# Design review: a minibinder against a bacterial DUF2185 domain-containing protein

The starting design was an 84-residue minibinder of helices and strands, and the calculation could not place it reliably on its target, a bacterial DUF2185 domain-containing protein. All structures and binding outcomes here came from computed models of the complex, and none was measured.

Target sequence, possibly one domain of the full protein: MKLNDESDNKPVITTRYVLDANSLITYVVYDEDGDWQFFSDEDITESDACVVSVKQILELDDSLNELDLKPGQAAERSDADAPWQTIKQKSSRNNSFAEDDEN

Starting binder sequence: MTLEGIFPDPNSKRGDLLTVRMEVDPARRQVRVTLFSSGGNSFERVIPDPNAAGLRNPEFVTDLFFFAARLIYRLWLADLARRQ

Folding the sequences together gives this model.
Amino acid sequence: MKLNDESDNKPVITTRYVLDANSLITYVVYDEDGDWQFFSDEDITESDACVVSVKQILELDDSLNELDLKPGQAAERSDADAPWQTIKQKSSRNNSFAEDDEN
Amino acid sequence: MTLEGIFPDPNSKRGDLLTVRMEVDPARRQVRVTLFSSGGNSFERVIPDPNAAGLRNPEFVTDLFFFAARLIYRLWLADLARRQ
Repeated sequence: MKLNDESDNKPVITTRYVLDANSLITYVVYDEDGDWQFFSDEDITESDACVVSVKQILELDDSLNELDLKPGQAAERSDADAPWQTIKQKSSRNNSFAEDDEN
Repeated sequence: MTLEGIFPDPNSKRGDLLTVRMEVDPARRQVRVTLFSSGGNSFERVIPDPNAAGLRNPEFVTDLFFFAARLIYRLWLADLARRQ
């Protein structure tokens, strides 16, 4: 699924660090439910979650327009000039919210 | 504004139902989401949404409600796992 093909009004998850502190988005998740999540390098908890629209998140960072992920994939980059690299959502580098129980 | 819906618990073999309530507060730029479990417990989170204009848009709020139901369920499961 290409992020820029999503409806402008589709809600997505980000964090107060991305929105309030202008932290660089470095980790993006497209989960098994088809929900997008956008994170920076900060460690997070549930209380850091914020909701915005696809339109709003694309306005924050033009590089997000290149994202094309399958459900359960993620993308990461090391800095603003680095290319996005597709990875598995279960990367332990993470700052993502809790996943569904895999057991 | 308050939206409410009933959803099947995807992990329940008995077909237990969950109720999700979302209270929209555009003035405070937030939503309050509550999951009521079949066991009689509730789980609530306040989620900031800095787009106050979006919270006044009925199409966004409707999409947000279904999204919030998925989100609160994930947060609830994570909270349960953390209490182990």

Each step changed the template, meaning the best design up to that point, and was compared with it. All mutations were in the binder.

## Step 1: D49->K

D49, a loop residue with no assignable target contacts, became lysine, reversing its charge. Predicted binding was essentially unchanged. The variant had no dependable placement either, and the starting design remained the template.

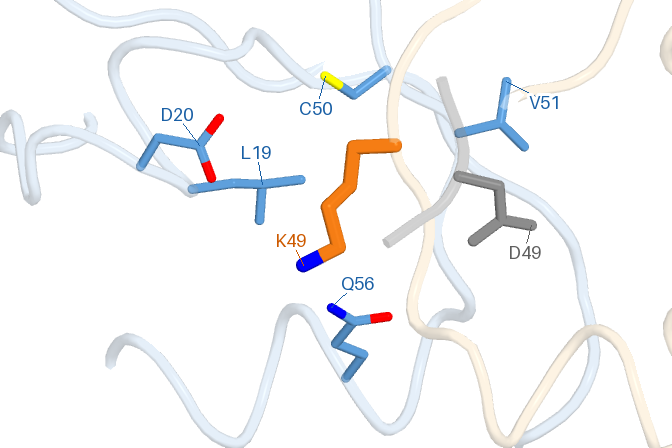
D49->K is shown with the old side chain in gray, the new one in orange, and target residues L19, D20, C50, V51 and Q56 in blue. Dashes in these pictures mark polar contacts in a single prediction; the text counts only contacts that most of the models share.

## Step 2: Q30->R

In strand 3, the neutral Q30, whose partners were unknown, was replaced by a longer, positively charged arginine. The calculation had no real preference between variant and template. The added charge did not settle the binder on the target, and glutamine was retained.

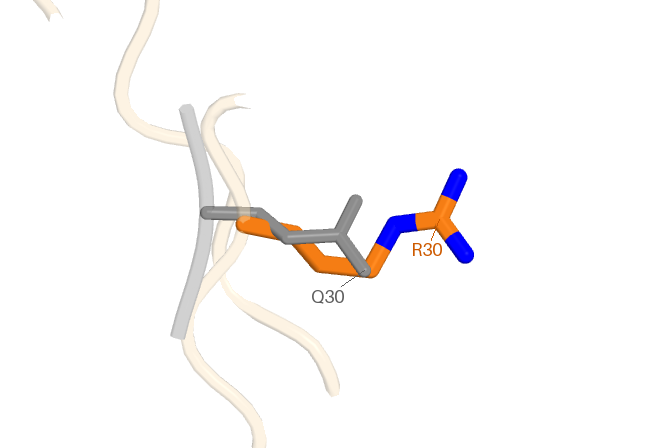
Q30->R is shown with no target residue near enough to be drawn.

## Step 3: L77->M

L77 in helix 2, also without established contacts, became methionine, a more flexible hydrophobic residue of similar size. Predicted binding stayed about the same. That was plausible for so conservative an exchange, though the complex remained uncertain, and the mutation was not kept.

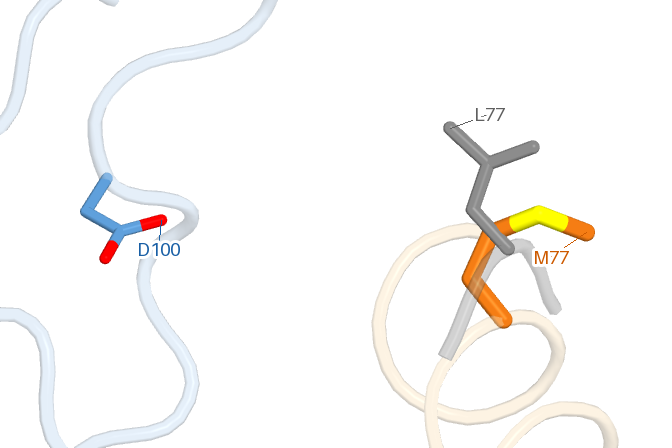
L77->M is shown with target residue D100.

## Step 4: L64->V

L64 in helix 2, whose contacts could not be read, was shortened to valine. The mutation was disfavored by the calculation and dropped. No reliable complex explained why, but valine has less reach than leucine and its beta branching suits a helix less well.

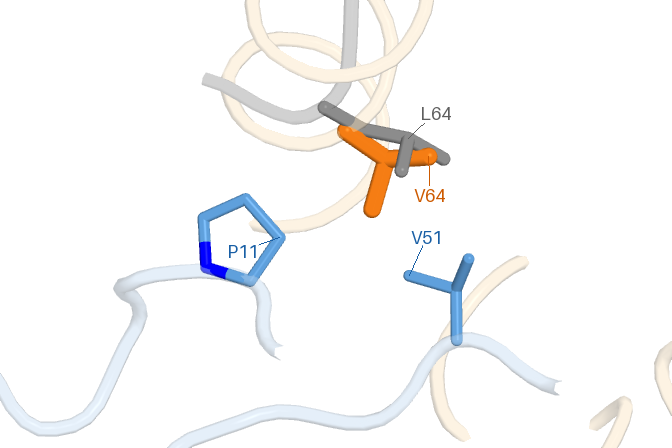
L64->V is shown with target residues P11 and V51.

## Step 5: P48->I + A78->I

Isoleucine replaced both P48 in strand 4 and A78 in helix 2, neither of which had a defined partner. Predicted binding was about unchanged. Freeing a backbone NH at position 48 and adding hydrophobic bulk left the placement unresolved, so the template stood.

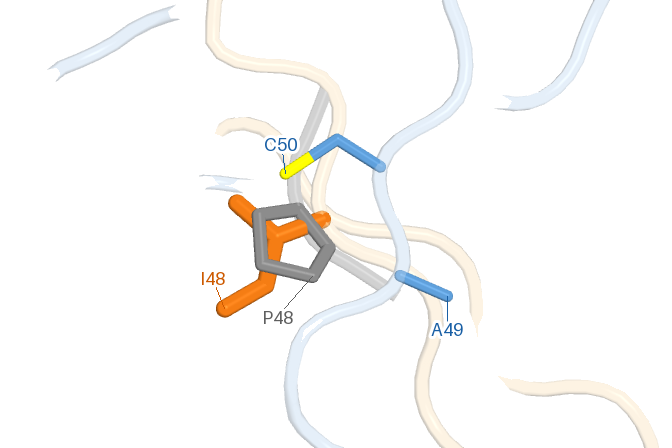
P48->I is shown with target residues A49 and C50.

## Step 6: F60->M + R82->L

Helix 2 lost the aromatic ring of F60 and the positive charge of R82, with no trustworthy picture of what either had touched. The variant was a poorer predicted binder and was set aside. Its placement was also uncertain, and the loss could not be assigned to either mutation.

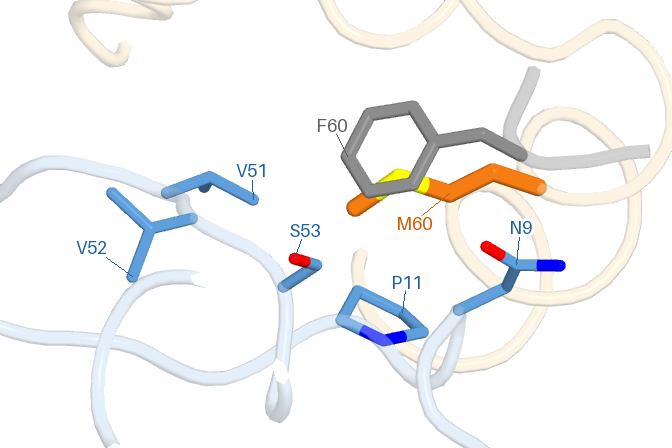
F60->M is shown with target residues N9, P11, V51, V52 and S53.

## Step 7: R70->M

R70 in helix 2, with no known partner, became methionine, which is long but uncharged. Predicted binding was reduced, and arginine stayed. The target is rich in acidic residues, so a useful attraction may have been lost, although neither model was firm enough to show it.

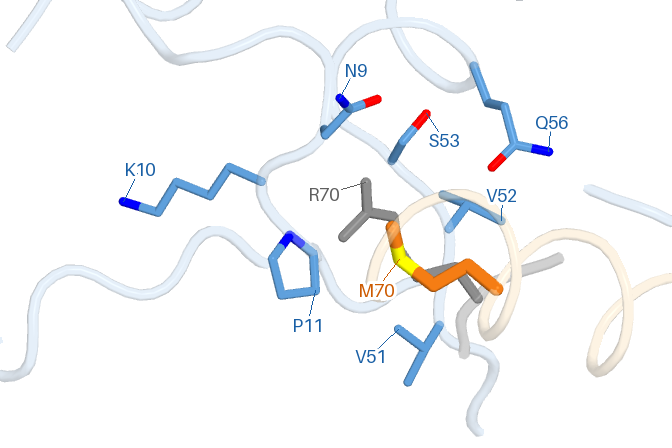
R70->M is shown with target residues N9, K10, P11, V51, V52, S53 and Q56, with the old binder overlaid on the new pose.

## Step 8: L64->E

L64, its surroundings still undefined, was exchanged for glutamate. The calculation disfavored the variant and gave it no clear position. Since glutamate is generally comfortable in a helix, the likelier cost was the replacement of a hydrophobic side chain by a charged one.

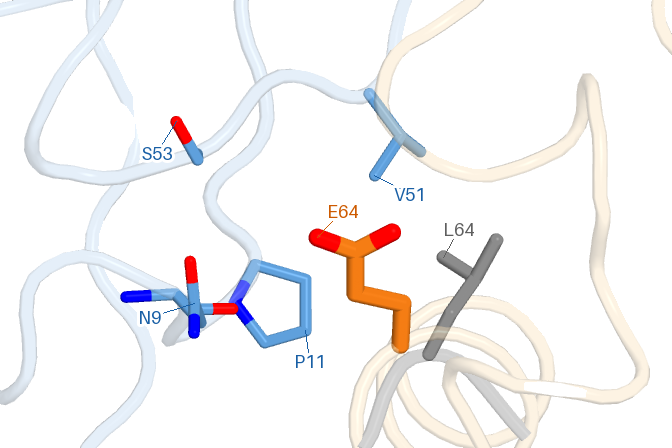
L64->E is shown with target residues N9, P11, V51 and S53.

## Step 9: R74->Y

R74 in helix 2, whose contacts were unresolved, became a neutral, aromatic tyrosine. This made a poorer predicted binder, and the template was retained. No new contacts could be trusted, but the result suggested that a bulky polar ring could not stand in for the positive charge.

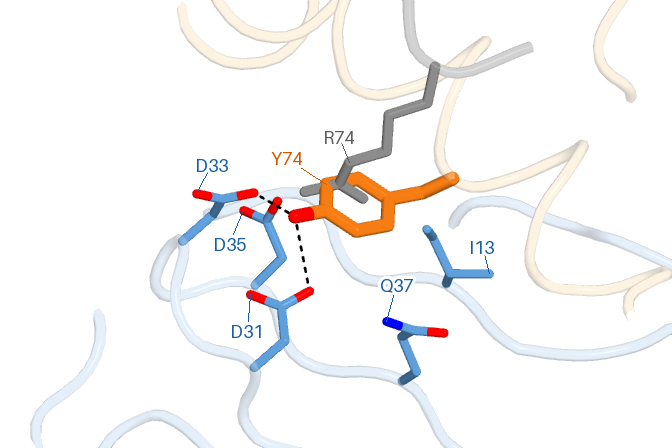
R74->Y is shown with target residues I13, D31, D33, D35 and Q37, with the old binder overlaid on the new pose.

## Step 10: L64->F + L75->P

In helix 2, L64 became phenylalanine and L75 became proline, with neither leucine's partners established. Predicted binding was reduced, and both mutations were dropped. The complex stayed ill defined. Proline may have disrupted the helix or the larger ring may have fitted badly, and this step could not separate them.

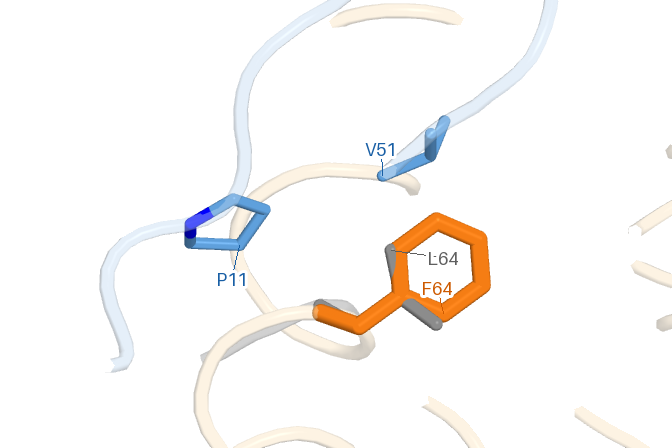
L64->F is shown with target residues P11 and V51.

## Step 11: F60->S

F60, still without assignable contacts, was cut down to a small, polar serine. The mutation was disfavored by the calculation. The variant had no reliable placement, but this single change suggested that the large hydrophobic ring was useful, consistent with step 6.

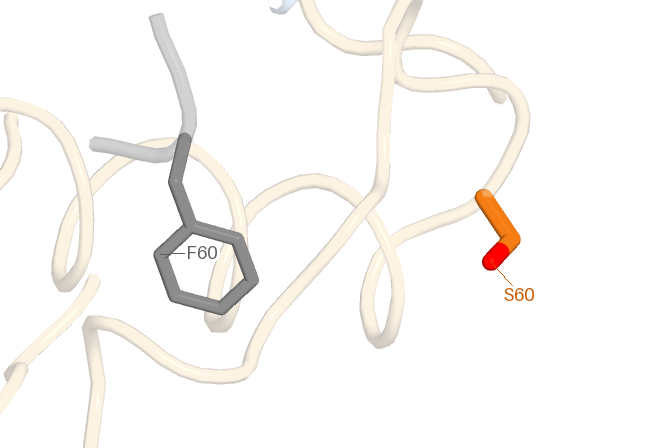
F60->S is shown with the old binder overlaid on the new pose and no target residue near enough to be drawn.

## Step 12: G54->N

G54 in helix 1, which had no side chain and no defined contacts, became asparagine. Predicted binding was improved, and the variant became the template. The binder now took up a credible position, with N54 hydrogen bonding to Q56 in a target helix. That bond probably helped fix the orientation, and replacing a flexible glycine may also have steadied the binder locally.

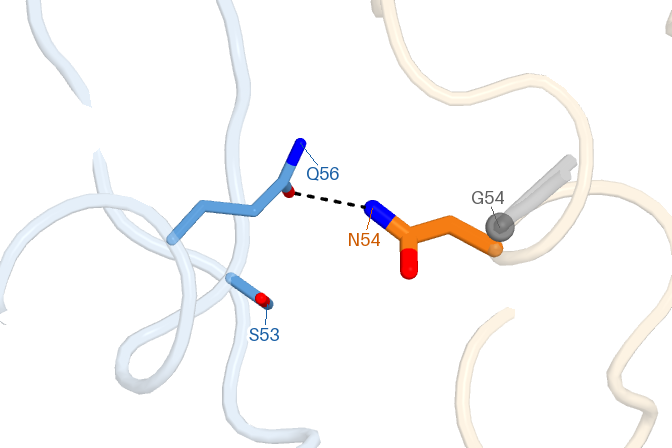
G54->N is shown with target residues S53 and Q56.

## Step 13: N51->E + L64->V

In the new template, the binder's loop residue N51 rested against target Q56, while L64 lay on the strand residues P11 and V51 of the target. They became glutamate and valine, respectively. The result was a poorer predicted binder that no longer had a clear placement. Valine may have been too short for that hydrophobic patch, as step 4 also suggested, while the separate effect of N51->E remained unknown.

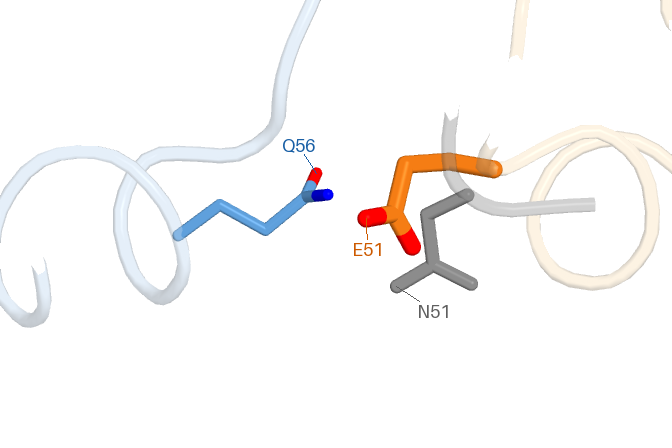
N51->E is shown with target residue Q56, with the variant overlaid on the template's pose.

## Step 14: R74->V

Valine replaced R74, which had formed salt bridges with target D31 and D33. Predicted binding was reduced, and the complex became uncertain again. Neither valine here nor tyrosine in step 9 could pair with carboxylates as arginine does, so this acidic patch appeared to call for a long, positively charged side chain.

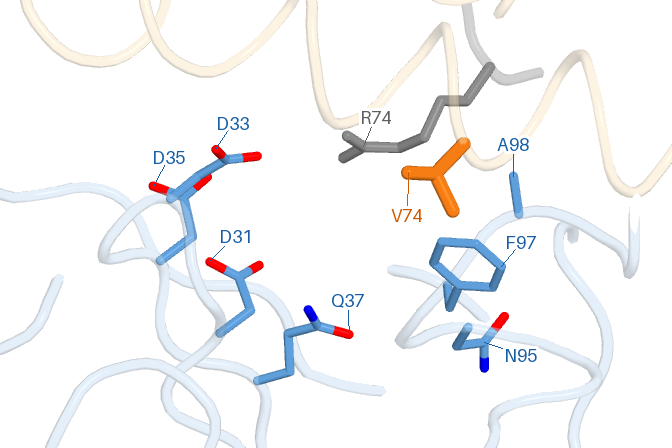
R74->V is shown with target residues D31, D33, D35, Q37, N95, F97 and A98.

## Step 15: L64->D + L71->R

L64 had covered target P11 and V51, and L71, two turns along helix 2, had met target I13. They became aspartate and arginine, respectively. The pair was strongly disfavored by the calculation, leaving no dependable binding mode. Charged groups are costly to bury against nonpolar side chains, which probably explained the large loss, although each mutation's share was not isolated.

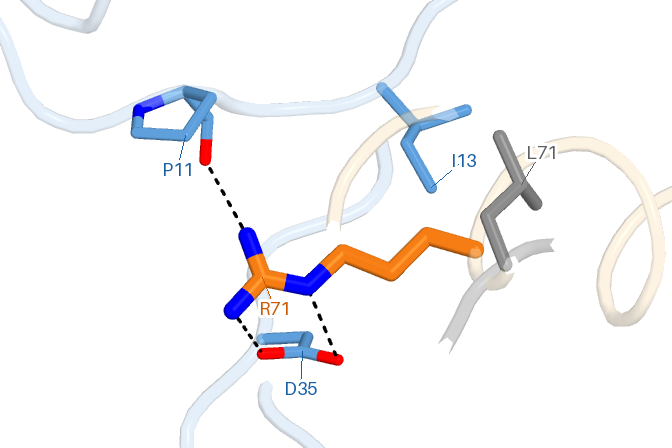
L71->R is shown with target residues P11, I13 and D35.

## Step 16: E59->T

E59 in helix 2, which only grazed target N9, became threonine. The variant was a poorer predicted binder and could not be placed with confidence, so the template from step 12 stood. So faint a contact did not explain the result. Threonine's weaker preference for helices was one possible cause.

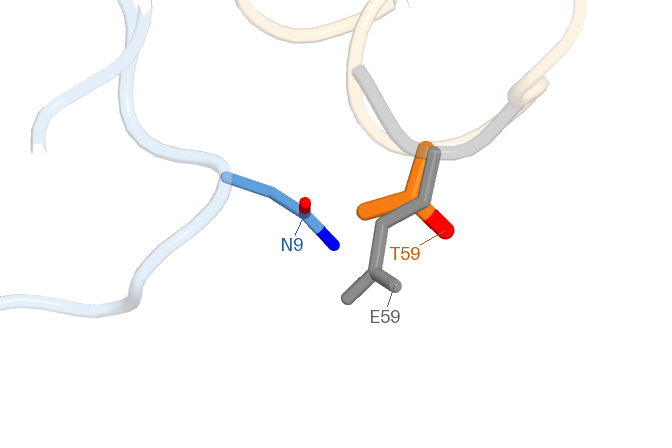
E59->T is shown with target residue N9, with the variant overlaid on the template's pose.

## Step 17: L75->W

L75 in helix 2, which leaned on target E46, was enlarged to tryptophan. Predicted binding was greatly improved, and W75 joined N54 in the template. The indole kept the contact with target E46 and also reached A49 and F97. Elsewhere, binder D49 came to rest against target V51. The broad ring system probably covered surface that leucine could not reach and helped seat the binder more closely.

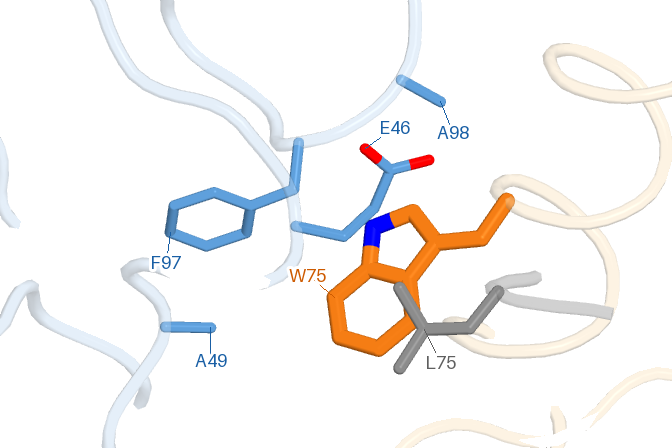
L75->W is shown with target residues E46, A49, F97 and A98.

## Step 18: W75->Y

W75, in contact with target E46, A49 and F97, was exchanged for another aromatic residue, tyrosine. This gave a far poorer predicted binder with no reliable placement, and tryptophan was kept. Aromatic character alone seemed insufficient: tyrosine's single ring and polar tip probably could not reproduce the breadth and shape of the indole.

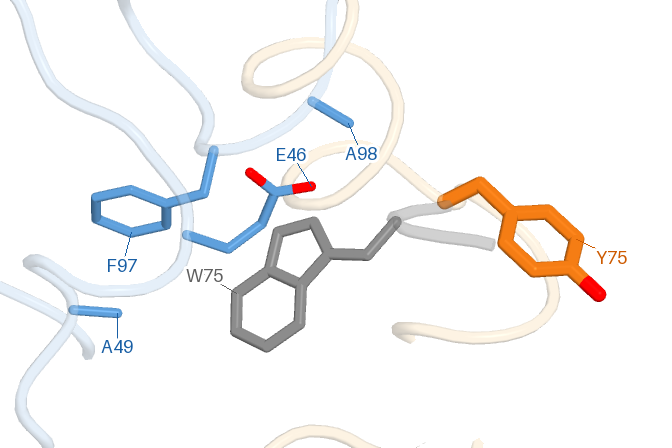
W75->Y is shown with target residues E46, A49, F97 and A98, with the variant overlaid on the template's pose.

## Step 19: P48->V + F67->L

P48 in strand 4 had touched target C50 and made a backbone hydrogen bond with target V51, while F67 in helix 2 had lain across target P11, V12, I13 and D35. They became valine and leucine, respectively. The pair was favored by the calculation, and both mutations were carried forward.

V48 no longer packed against target C50, but its backbone bonded to that of target A49 as well as V51. L67 kept the same partners as phenylalanine, and binder R45 gained a salt bridge with target E46. Valine has the backbone NH that proline lacks, which plausibly extended the pairing between binder and target strands. Isoleucine had offered the same NH without benefit in step 5, though alongside A78->I and in a template with no settled position. Neither mutation here was tested alone, so the gain belonged to the pair.

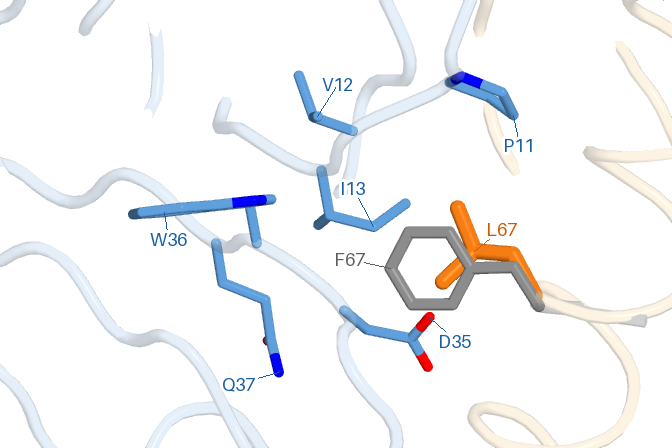
F67->L is shown with target residues P11, V12, I13, D35, W36 and Q37.

## The final design: P48->V + G54->N + F67->L + L75->W

The design from step 19 was the best overall. It was a far better predicted binder than the starting design, and its interface was modelled with confidence.

Final binder sequence: MTLEGIFPDPNSKRGDLLTVRMEVDPARRQVRVTLFSSGGNSFERVIVDPNAANLRNPEFVTDLFFLAARLIYRWWLADLARRQ

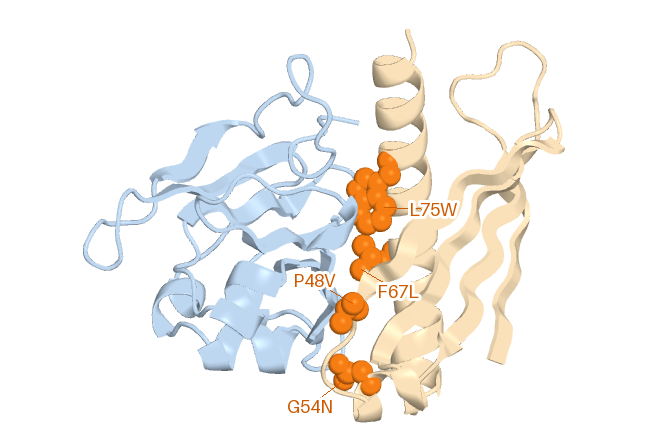
The whole final complex is shown with the target in pale blue, the binder in pale orange, and side chains that differ from the start as orange spheres.

The predictions favored a hydrophobic helix face laid over the target's strands. Binder F60, L64, L67 and L71 together covered target P11, V12, I13, V51 and V52. The preferred residues were a large aromatic at position 60 and leucine at 64, while position 67 reached the same partners with leucine or phenylalanine. Farther along the helix, tryptophan at 75, against target E46 and A49, was strongly preferred to both leucine and tyrosine.

Around this core, the models favored positive charge facing the target's acidic residues. Binder R74 paired with target D31 and D33, R70 with target D35, and R45 and R82 with target E46. Single mutations supported the arginines at 70 and 74, whereas the case for the others rested mainly on their contacts. Hydrogen bonds completed the interface, from the amide side chain of binder N54 to target Q56 and from the backbone of binder V48 to target A49 and V51.

By these predictions, the changes to avoid were shortening or charging position 64, making position 60 small and polar, removing the charge at 70 or 74, placing threonine at 59, and giving up the indole at 75. Arginine at 71 and proline at 75 were also suspect, although each was tested only alongside another mutation.